# Nanobody variants against Septum-promoting GTP-binding protein 1

The target is Septum-promoting GTP-binding protein 1: MEDQPQHSVALKIGLIGDSQIGKTSLMVKYVEGTFDEDYIQTLGVNFMEKQISIRNTSITFSIWDLGGQKEFINMLPLVSNDAVAILFMFDLTRKSTLNSIKEWYRQARGFNRTAIPFLVGTKYDQFIDLPMEDQAEITLQALKFGRAMKAPIIFTSTSKSINVQKIFKVILSKAFDLKLNIPEITNVGEPILIYQST

The starting nanobody, numbered sequentially rather than by an antibody scheme: EVQLVESGGGLVQPGGSLTLSCAASGSTSGLGSMAWYRQAPGKKRELVAGIFSNGIPLYMDSVKGRFTISRDNAKNSVYLQMNSLRAEDTAVYYCTAEVRRPGRLYTELYWGQGTLVTVSS

Nothing here has been assayed; the structures and all effects on binding are a model's predictions.

## 1. L109S

The binder's L109, in CDR3, makes a backbone hydrogen bond with target S8 and rests its side chain against S8 and V9 on the same strand. With serine here, the design is a poorer predicted binder than the start, which remains the running best. The model cannot place this variant reliably, but a plausible cost is that serine is too short to cover the strand as leucine does.

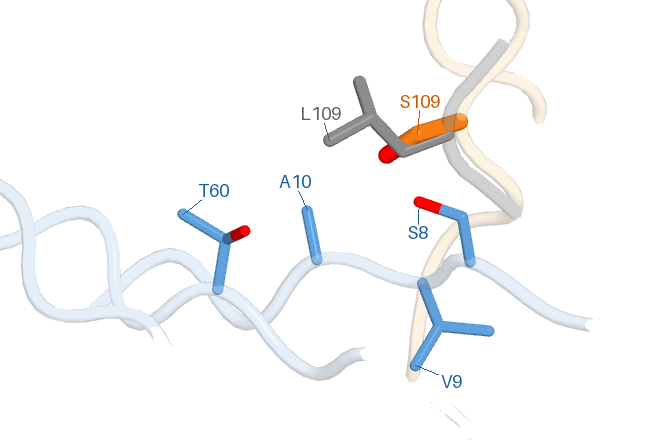
L109S beside target S8, V9, A10 and T60, with the old side chain gray, the new one orange and target residues blue. Only one of the repeated predictions is pictured each time, with dashes for its possible hydrogen bonds; the text goes by what most predictions agree on, which may be fewer bonds.

## 2. F52Y and R100Y

This design puts tyrosine in place of both CDR2's F52, which lies against the target's helical L78, and CDR3's R100, which only grazes target D82 and A83. Predicted affinity falls sharply from the start. There is no trustworthy pose to inspect, and the added hydroxyl at 52, the lost positive charge at 100, or both could be responsible.

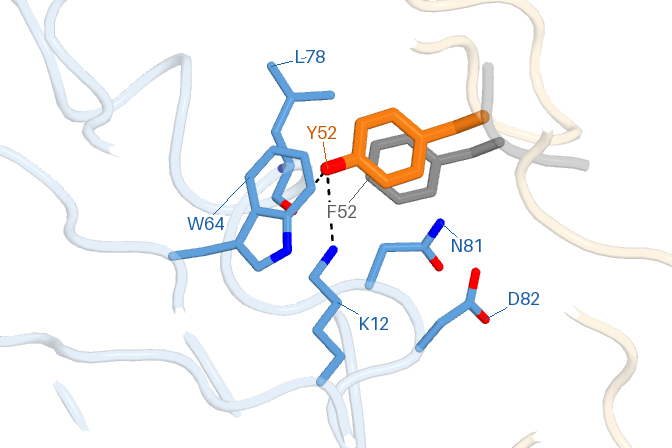
F52Y with target K12, W64, L78, N81 and D82.

## 3. F52W

Here F52 alone changes, swapping the phenyl ring on target L78 for tryptophan's larger indole. The design ranks worse than the start. Its contacts are uncertain because the model settles on no clear arrangement, though limited room beside the helix would account for the result.

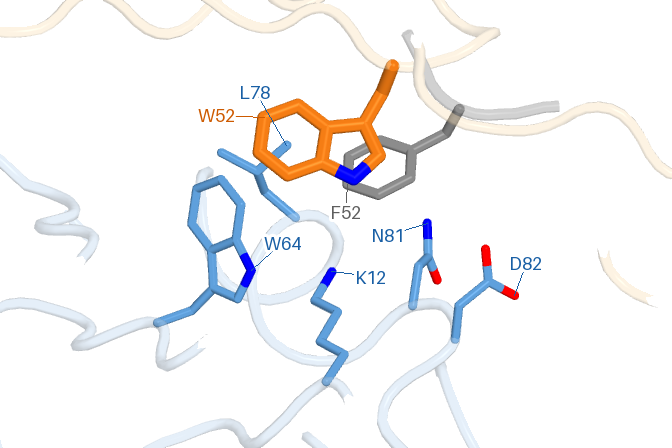
F52W among target K12, W64, L78, N81 and D82.

## 4. F52R

The same ring on target L78 now gives way to a long, positively charged arginine. By the model, this design is less likely to bind, so the start is still the running best. Again no dependable pose emerges. Arginine and tryptophan differ chemically but both reach farther than phenylalanine, which hints that size matters here.

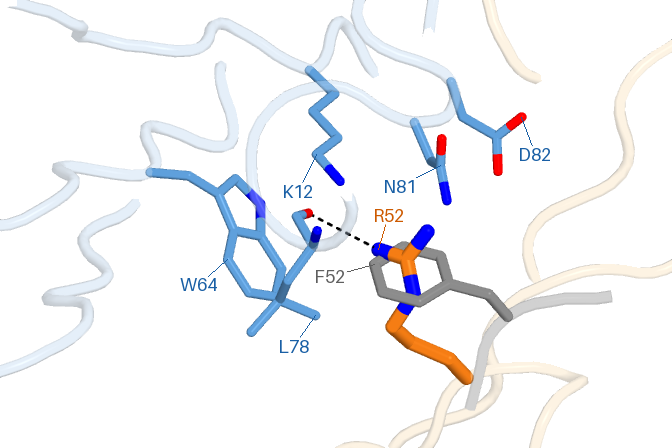
F52R and target K12, W64, L78, N81 and D82.

## 5. L109R

Arginine replaces the binder's L109, the residue lying along target S8 and V9. Predicted affinity rises, and this design becomes the running best.

R109 keeps the backbone bond to S8, and adds a salt bridge with target E49 and a hydrogen bond to target S62. The pose also shifts, bringing binder R45 and Y94 against target P5, and binder Y110 against target H7. The likely advantage is that arginine reaches polar partners across the sheet that leucine cannot bond with and serine is too short to find.

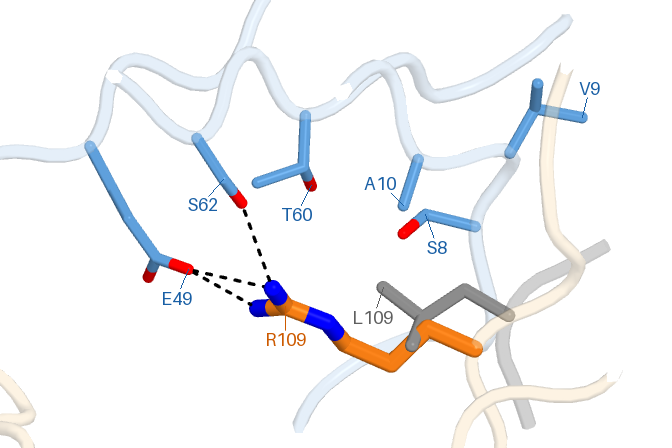
L109R with target S8, V9, A10, E49, T60 and S62.

## 6. F52I and E108Y

On top of R109, isoleucine replaces F52 at target L78, and tyrosine replaces CDR3's E108, which hardly meets target S8. The result is a better predicted binder, and both replacements are carried forward.

I52 contacts target L78 and N81, while Y108 lies on target H7 and V9. The binder moves again: its I56 meets target P77 and its L58 meets target V45, while its R45, Y94 and W111 leave target P5. A smaller residue at 52 may let CDR2 settle closer, but this design cannot separate that from the change at 108.

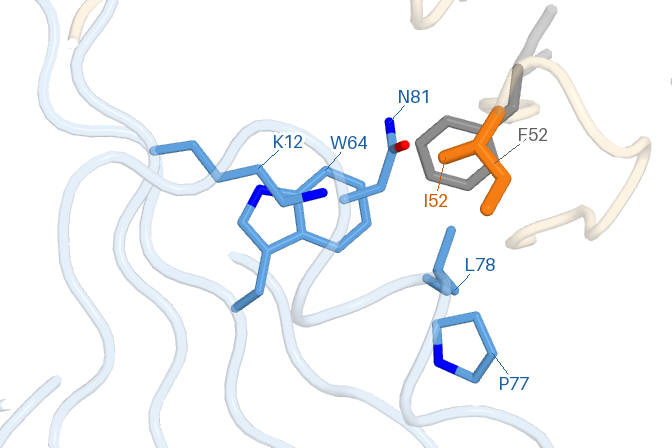
F52I beside target K12, W64, P77, L78 and N81.

## 7. I52L and Y106M

Binder I52, touching target L78 and N81, becomes leucine, and CDR3's Y106, nestled against target V9, L11 and F176, becomes methionine. This design ranks far worse than the running best and has no reliable pose. Losing an aromatic ring that spans a target strand and helix is a reasonable suspect, although the altered branching at 52 could also contribute.

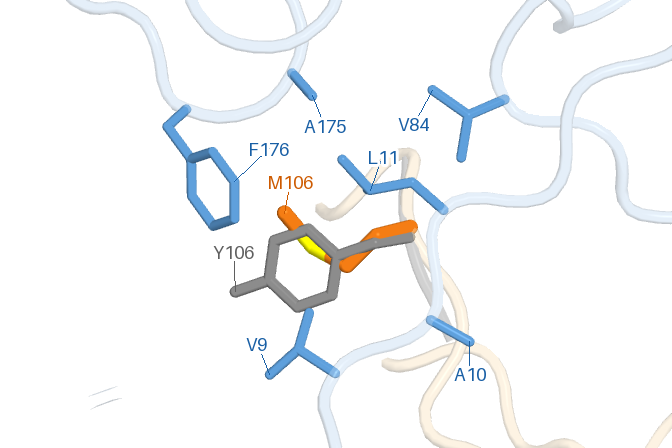
Y106M with target V9, A10, L11, V84, A175 and F176.

## 8. L58G and Y108H

Glycine replaces CDR2's L58, which contacts target V45, W64 and L78, while histidine replaces Y108 on target H7 and V9. The model finds the design much less likely to bind, and neither replacement is kept. The new contacts cannot be assigned with confidence. Glycine removes the side chain covering a hydrophobic patch and loosens the backbone, which may be costly, but its effect is not isolated from the histidine's.

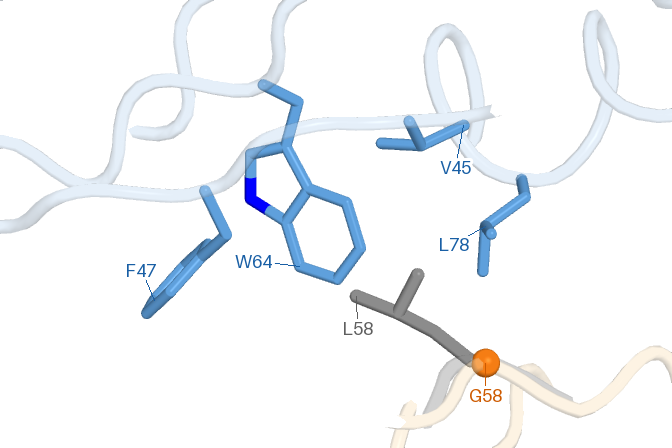
L58G laid onto the earlier design's pose, with target V45, F47, W64 and L78.

## 9. Y108N

Now only Y108 changes, trading its ring on target H7 and V9 for asparagine's small amide. Predicted affinity is about the same, and the running best keeps tyrosine.

N108 merely brushes target H7 and S8, so the ring's contacts appear dispensable. That points toward L58G as the larger problem in design 8. It also suggests that design 6 benefits from I52 or from removing the glutamate, more than from tyrosine itself.

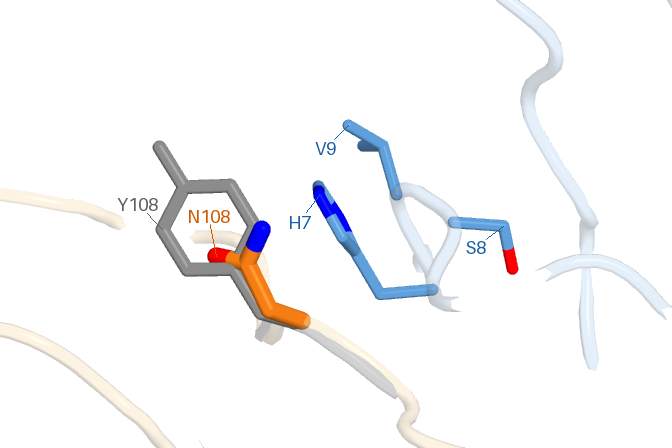
Y108N next to target H7, S8 and V9.

## 10. E98W

The binder's E98, in CDR3, has only a glancing contact with target A10. Replacing it with tryptophan gives a much poorer predicted binder, so glutamate stays.

W98 sits at the fringe of target A10, E49 and S62, and binder R109 loses its hydrogen bond to S62. The indole may crowd the arginine's site, or the glutamate may have a role in supporting CDR3 that its target contacts do not reveal.

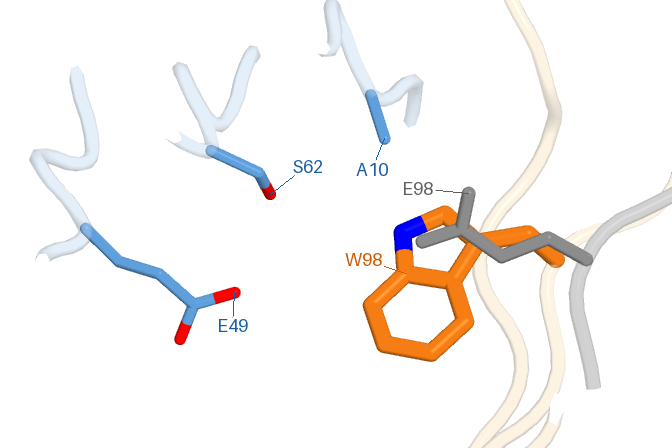
E98W with target A10, E49 and S62.

## 11. Y110E

CDR3's Y110 leans on target H7, and this design makes it glutamate. It ranks worse than the running best and is set aside. E110 finds no lasting contact with the target, so the likely cost is the loss of a broad ring against the histidine.

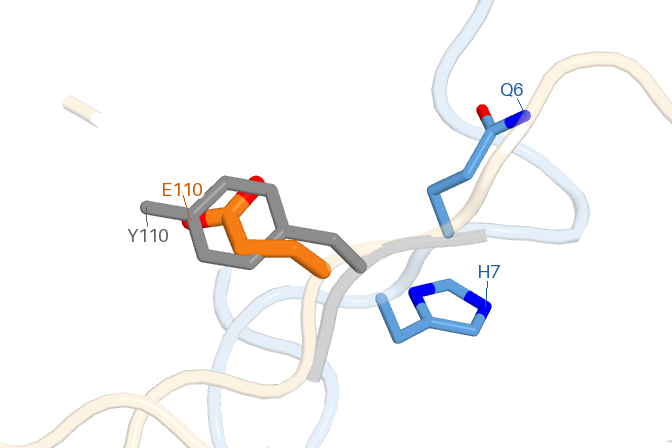
Y110E beside target Q6 and H7.

## 12. T107Q

Glutamine replaces T107, a CDR3 residue whose backbone hydrogen-bonds to the backbone of target A10. By the model, binding is about as likely as before, and threonine is retained. Q107 preserves that bond and adds contact with target D82. The position seems to contribute mainly through its main chain, which both residues supply.

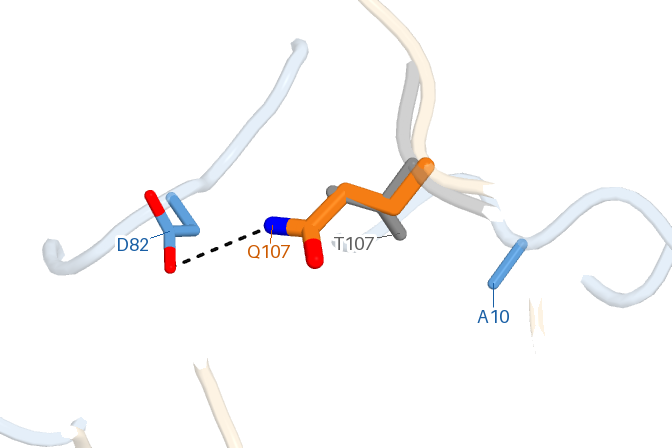
T107Q with target A10 and D82.

## 13. I56Y

In CDR2, I56 rests on the target's helical P77. With tyrosine in its place, predicted affinity falls steeply, leaving the running best unchanged.

Y56 contacts target N74 and L78 instead of P77, and binder R100 gains a hydrogen bond to the backbone of target D82. These contacts do not readily explain so large a drop. Perhaps the long ring fits against the helix less well than compact isoleucine.

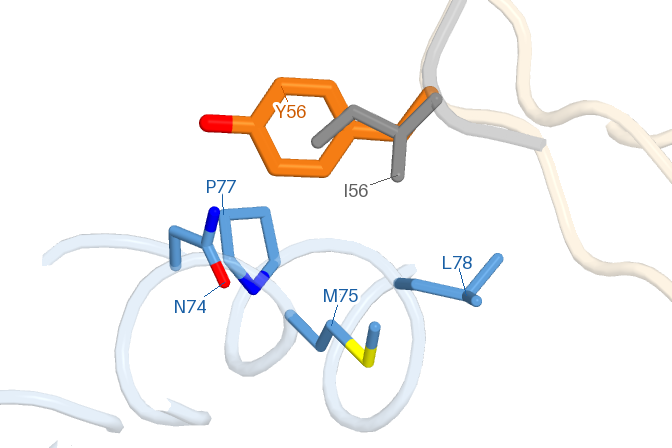
I56Y among target N74, M75, P77 and L78.

## 14. L58F

Phenylalanine replaces the binder's L58 on the patch formed by target V45, W64 and L78. The design ranks better and takes over as the running best.

F58 keeps those neighbors and also reaches target F47. A flat, somewhat larger hydrophobic side chain probably covers this aromatic-rich surface more completely, a reading consistent with the poor showing of the glycine-containing design.

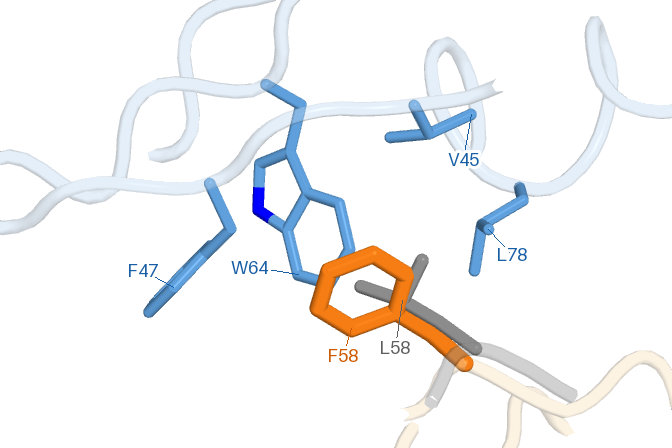
L58F with target V45, F47, W64 and L78.

## 15. I52Q

Binder I52, which by now touches target P77, L78 and N81, becomes glutamine. This design is more likely to bind, by the model, and is the new running best.

Q52 still lies against L78 and N81, but also hydrogen-bonds to the L78 backbone and to N81. Elsewhere, binder I56 gains contact with target L78, and binder T107 gains a hydrogen bond to the backbone of target A10. Binder R100 trades its salt bridge with target D82 for a bond to that residue's backbone and loses its bond to target T114, while binder L105 leaves target V84. Glutamine probably suits the site because it is slim enough to fit and can satisfy polar groups that isoleucine cannot.

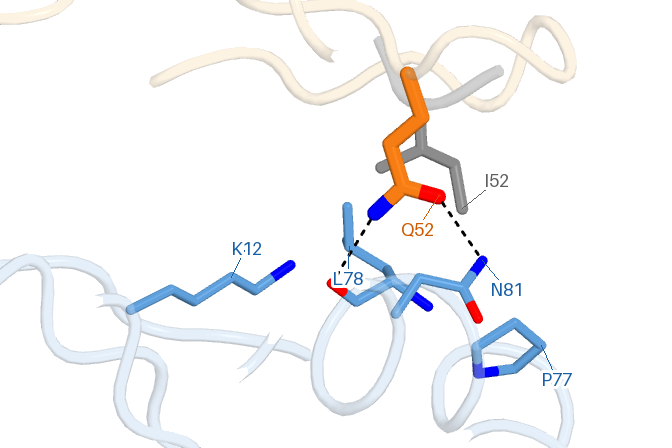
I52Q beside target K12, P77, L78 and N81.

## 16. R109I

Isoleucine replaces R109, which bonds to target S8 through its backbone and to target E49 and S62 through its side chain. The design ranks about level with the running best, which keeps arginine.

I109 holds the backbone bond and lies on target S8 and V9, much as leucine does in the start. Binder M60 loses target F47, binder Y110 loses target H7, and T107's added bond to target A10 disappears. Isoleucine's preference for strands may offset these losses. In this background, at least, the salt bridge does not appear essential.

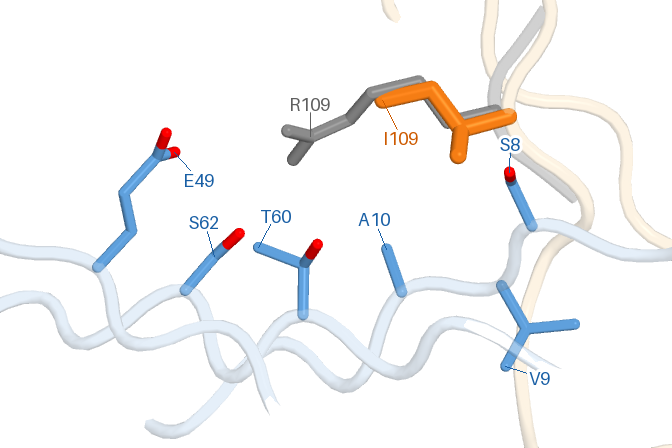
R109I with target S8, V9, A10, E49, T60 and S62.

## 17. F58W and R109Y

Tryptophan replaces F58 on target V45, F47, W64 and L78, and tyrosine replaces R109 at target S8, E49 and S62. Together they make a far poorer predicted binder, and neither is carried forward.

W58 retains only W64 and L78. Y109 keeps the backbone bond and lies along target S8, V9 and A10, without arginine's polar links. Binder M60 also loses target F47, and binder Y108 loses target H7. Either bulky ring could be disturbing the fit, and the blame cannot be divided between them.

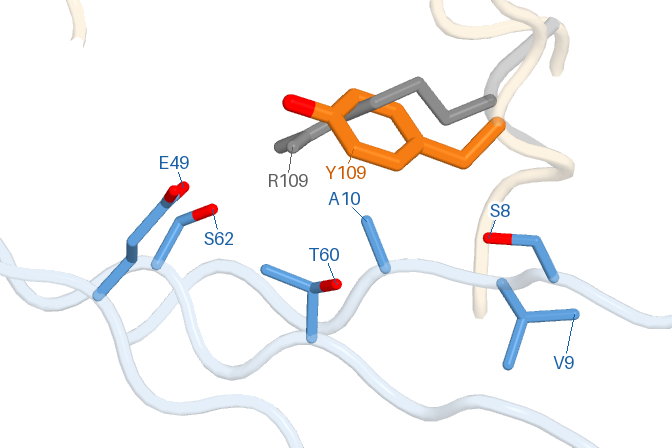
R109Y among target S8, V9, A10, E49, T60 and S62.

## 18. E98L

Leucine takes the place of binder E98, which just skims target A10. Predicted affinity falls a long way, and the running best stands.

L98 is similarly marginal at A10, and binder M60 loses target F47, which hardly explains the size of the drop. Since leucine and tryptophan both fare badly, bulk alone is an unlikely cause. The glutamate's charge or polarity may help hold CDR3 in shape.

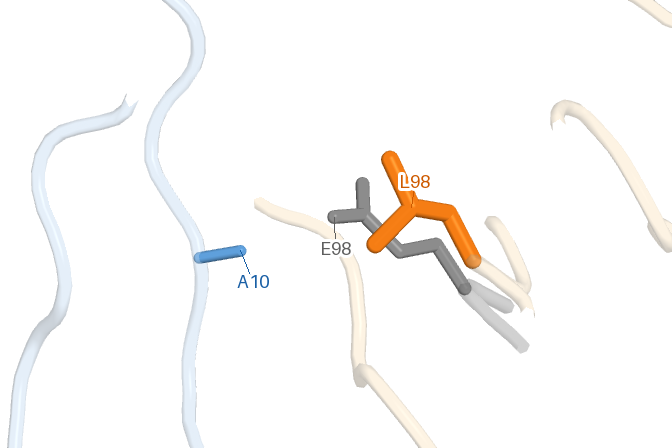
E98L next to target A10.

## The best design and what the target wants

The best of the series is design 15, which carries F52Q, L58F, E108Y and L109R relative to the start. It ranks far better than the start, and its interface is predicted with confidence.

Its sequence: EVQLVESGGGLVQPGGSLTLSCAASGSTSGLGSMAWYRQAPGKKRELVAGIQSNGIPFYMDSVKGRFTISRDNAKNSVYLQMNSLRAEDTAVYYCTAEVRRPGRLYTYRYWGQGTLVTVSS

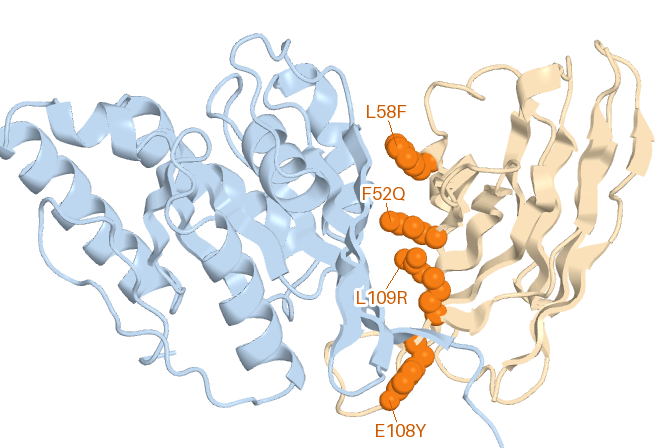
The whole final complex, with the target pale blue, the binder pale orange and side chains that differ from the start as orange spheres.

The predictions favor a CDR3 that runs along the target's strand, with binder positions 107 and 109 pairing through their backbones to target A10 and S8. Threonine and glutamine both serve at 107. At 109, arginine reaches target E49 and S62, and isoleucine does about as well, whereas serine is disfavored. Tyrosine is preferred over glutamate at 110, beside target H7, but 108 accepts asparagine as readily as tyrosine. Binder Y106, against target V9, L11 and F176, looks worth keeping, though it is changed only as part of a pair.

In CDR2, the model favors phenylalanine at 58 to cover target V45, F47, W64 and L78, isoleucine at 56 against the helix, and glutamine at 52 to hydrogen-bond with target N81 and the L78 backbone. The binder's framework adds Y37 at target E49, and L47 and M60 at target F47, though no replacement tests them.

The predictions argue against tryptophan or arginine at 52, tyrosine at 56 and, on the weaker evidence of paired replacements, glycine or tryptophan at 58. They also strongly disfavor hydrophobic replacements of binder E98, even though that residue scarcely meets the target.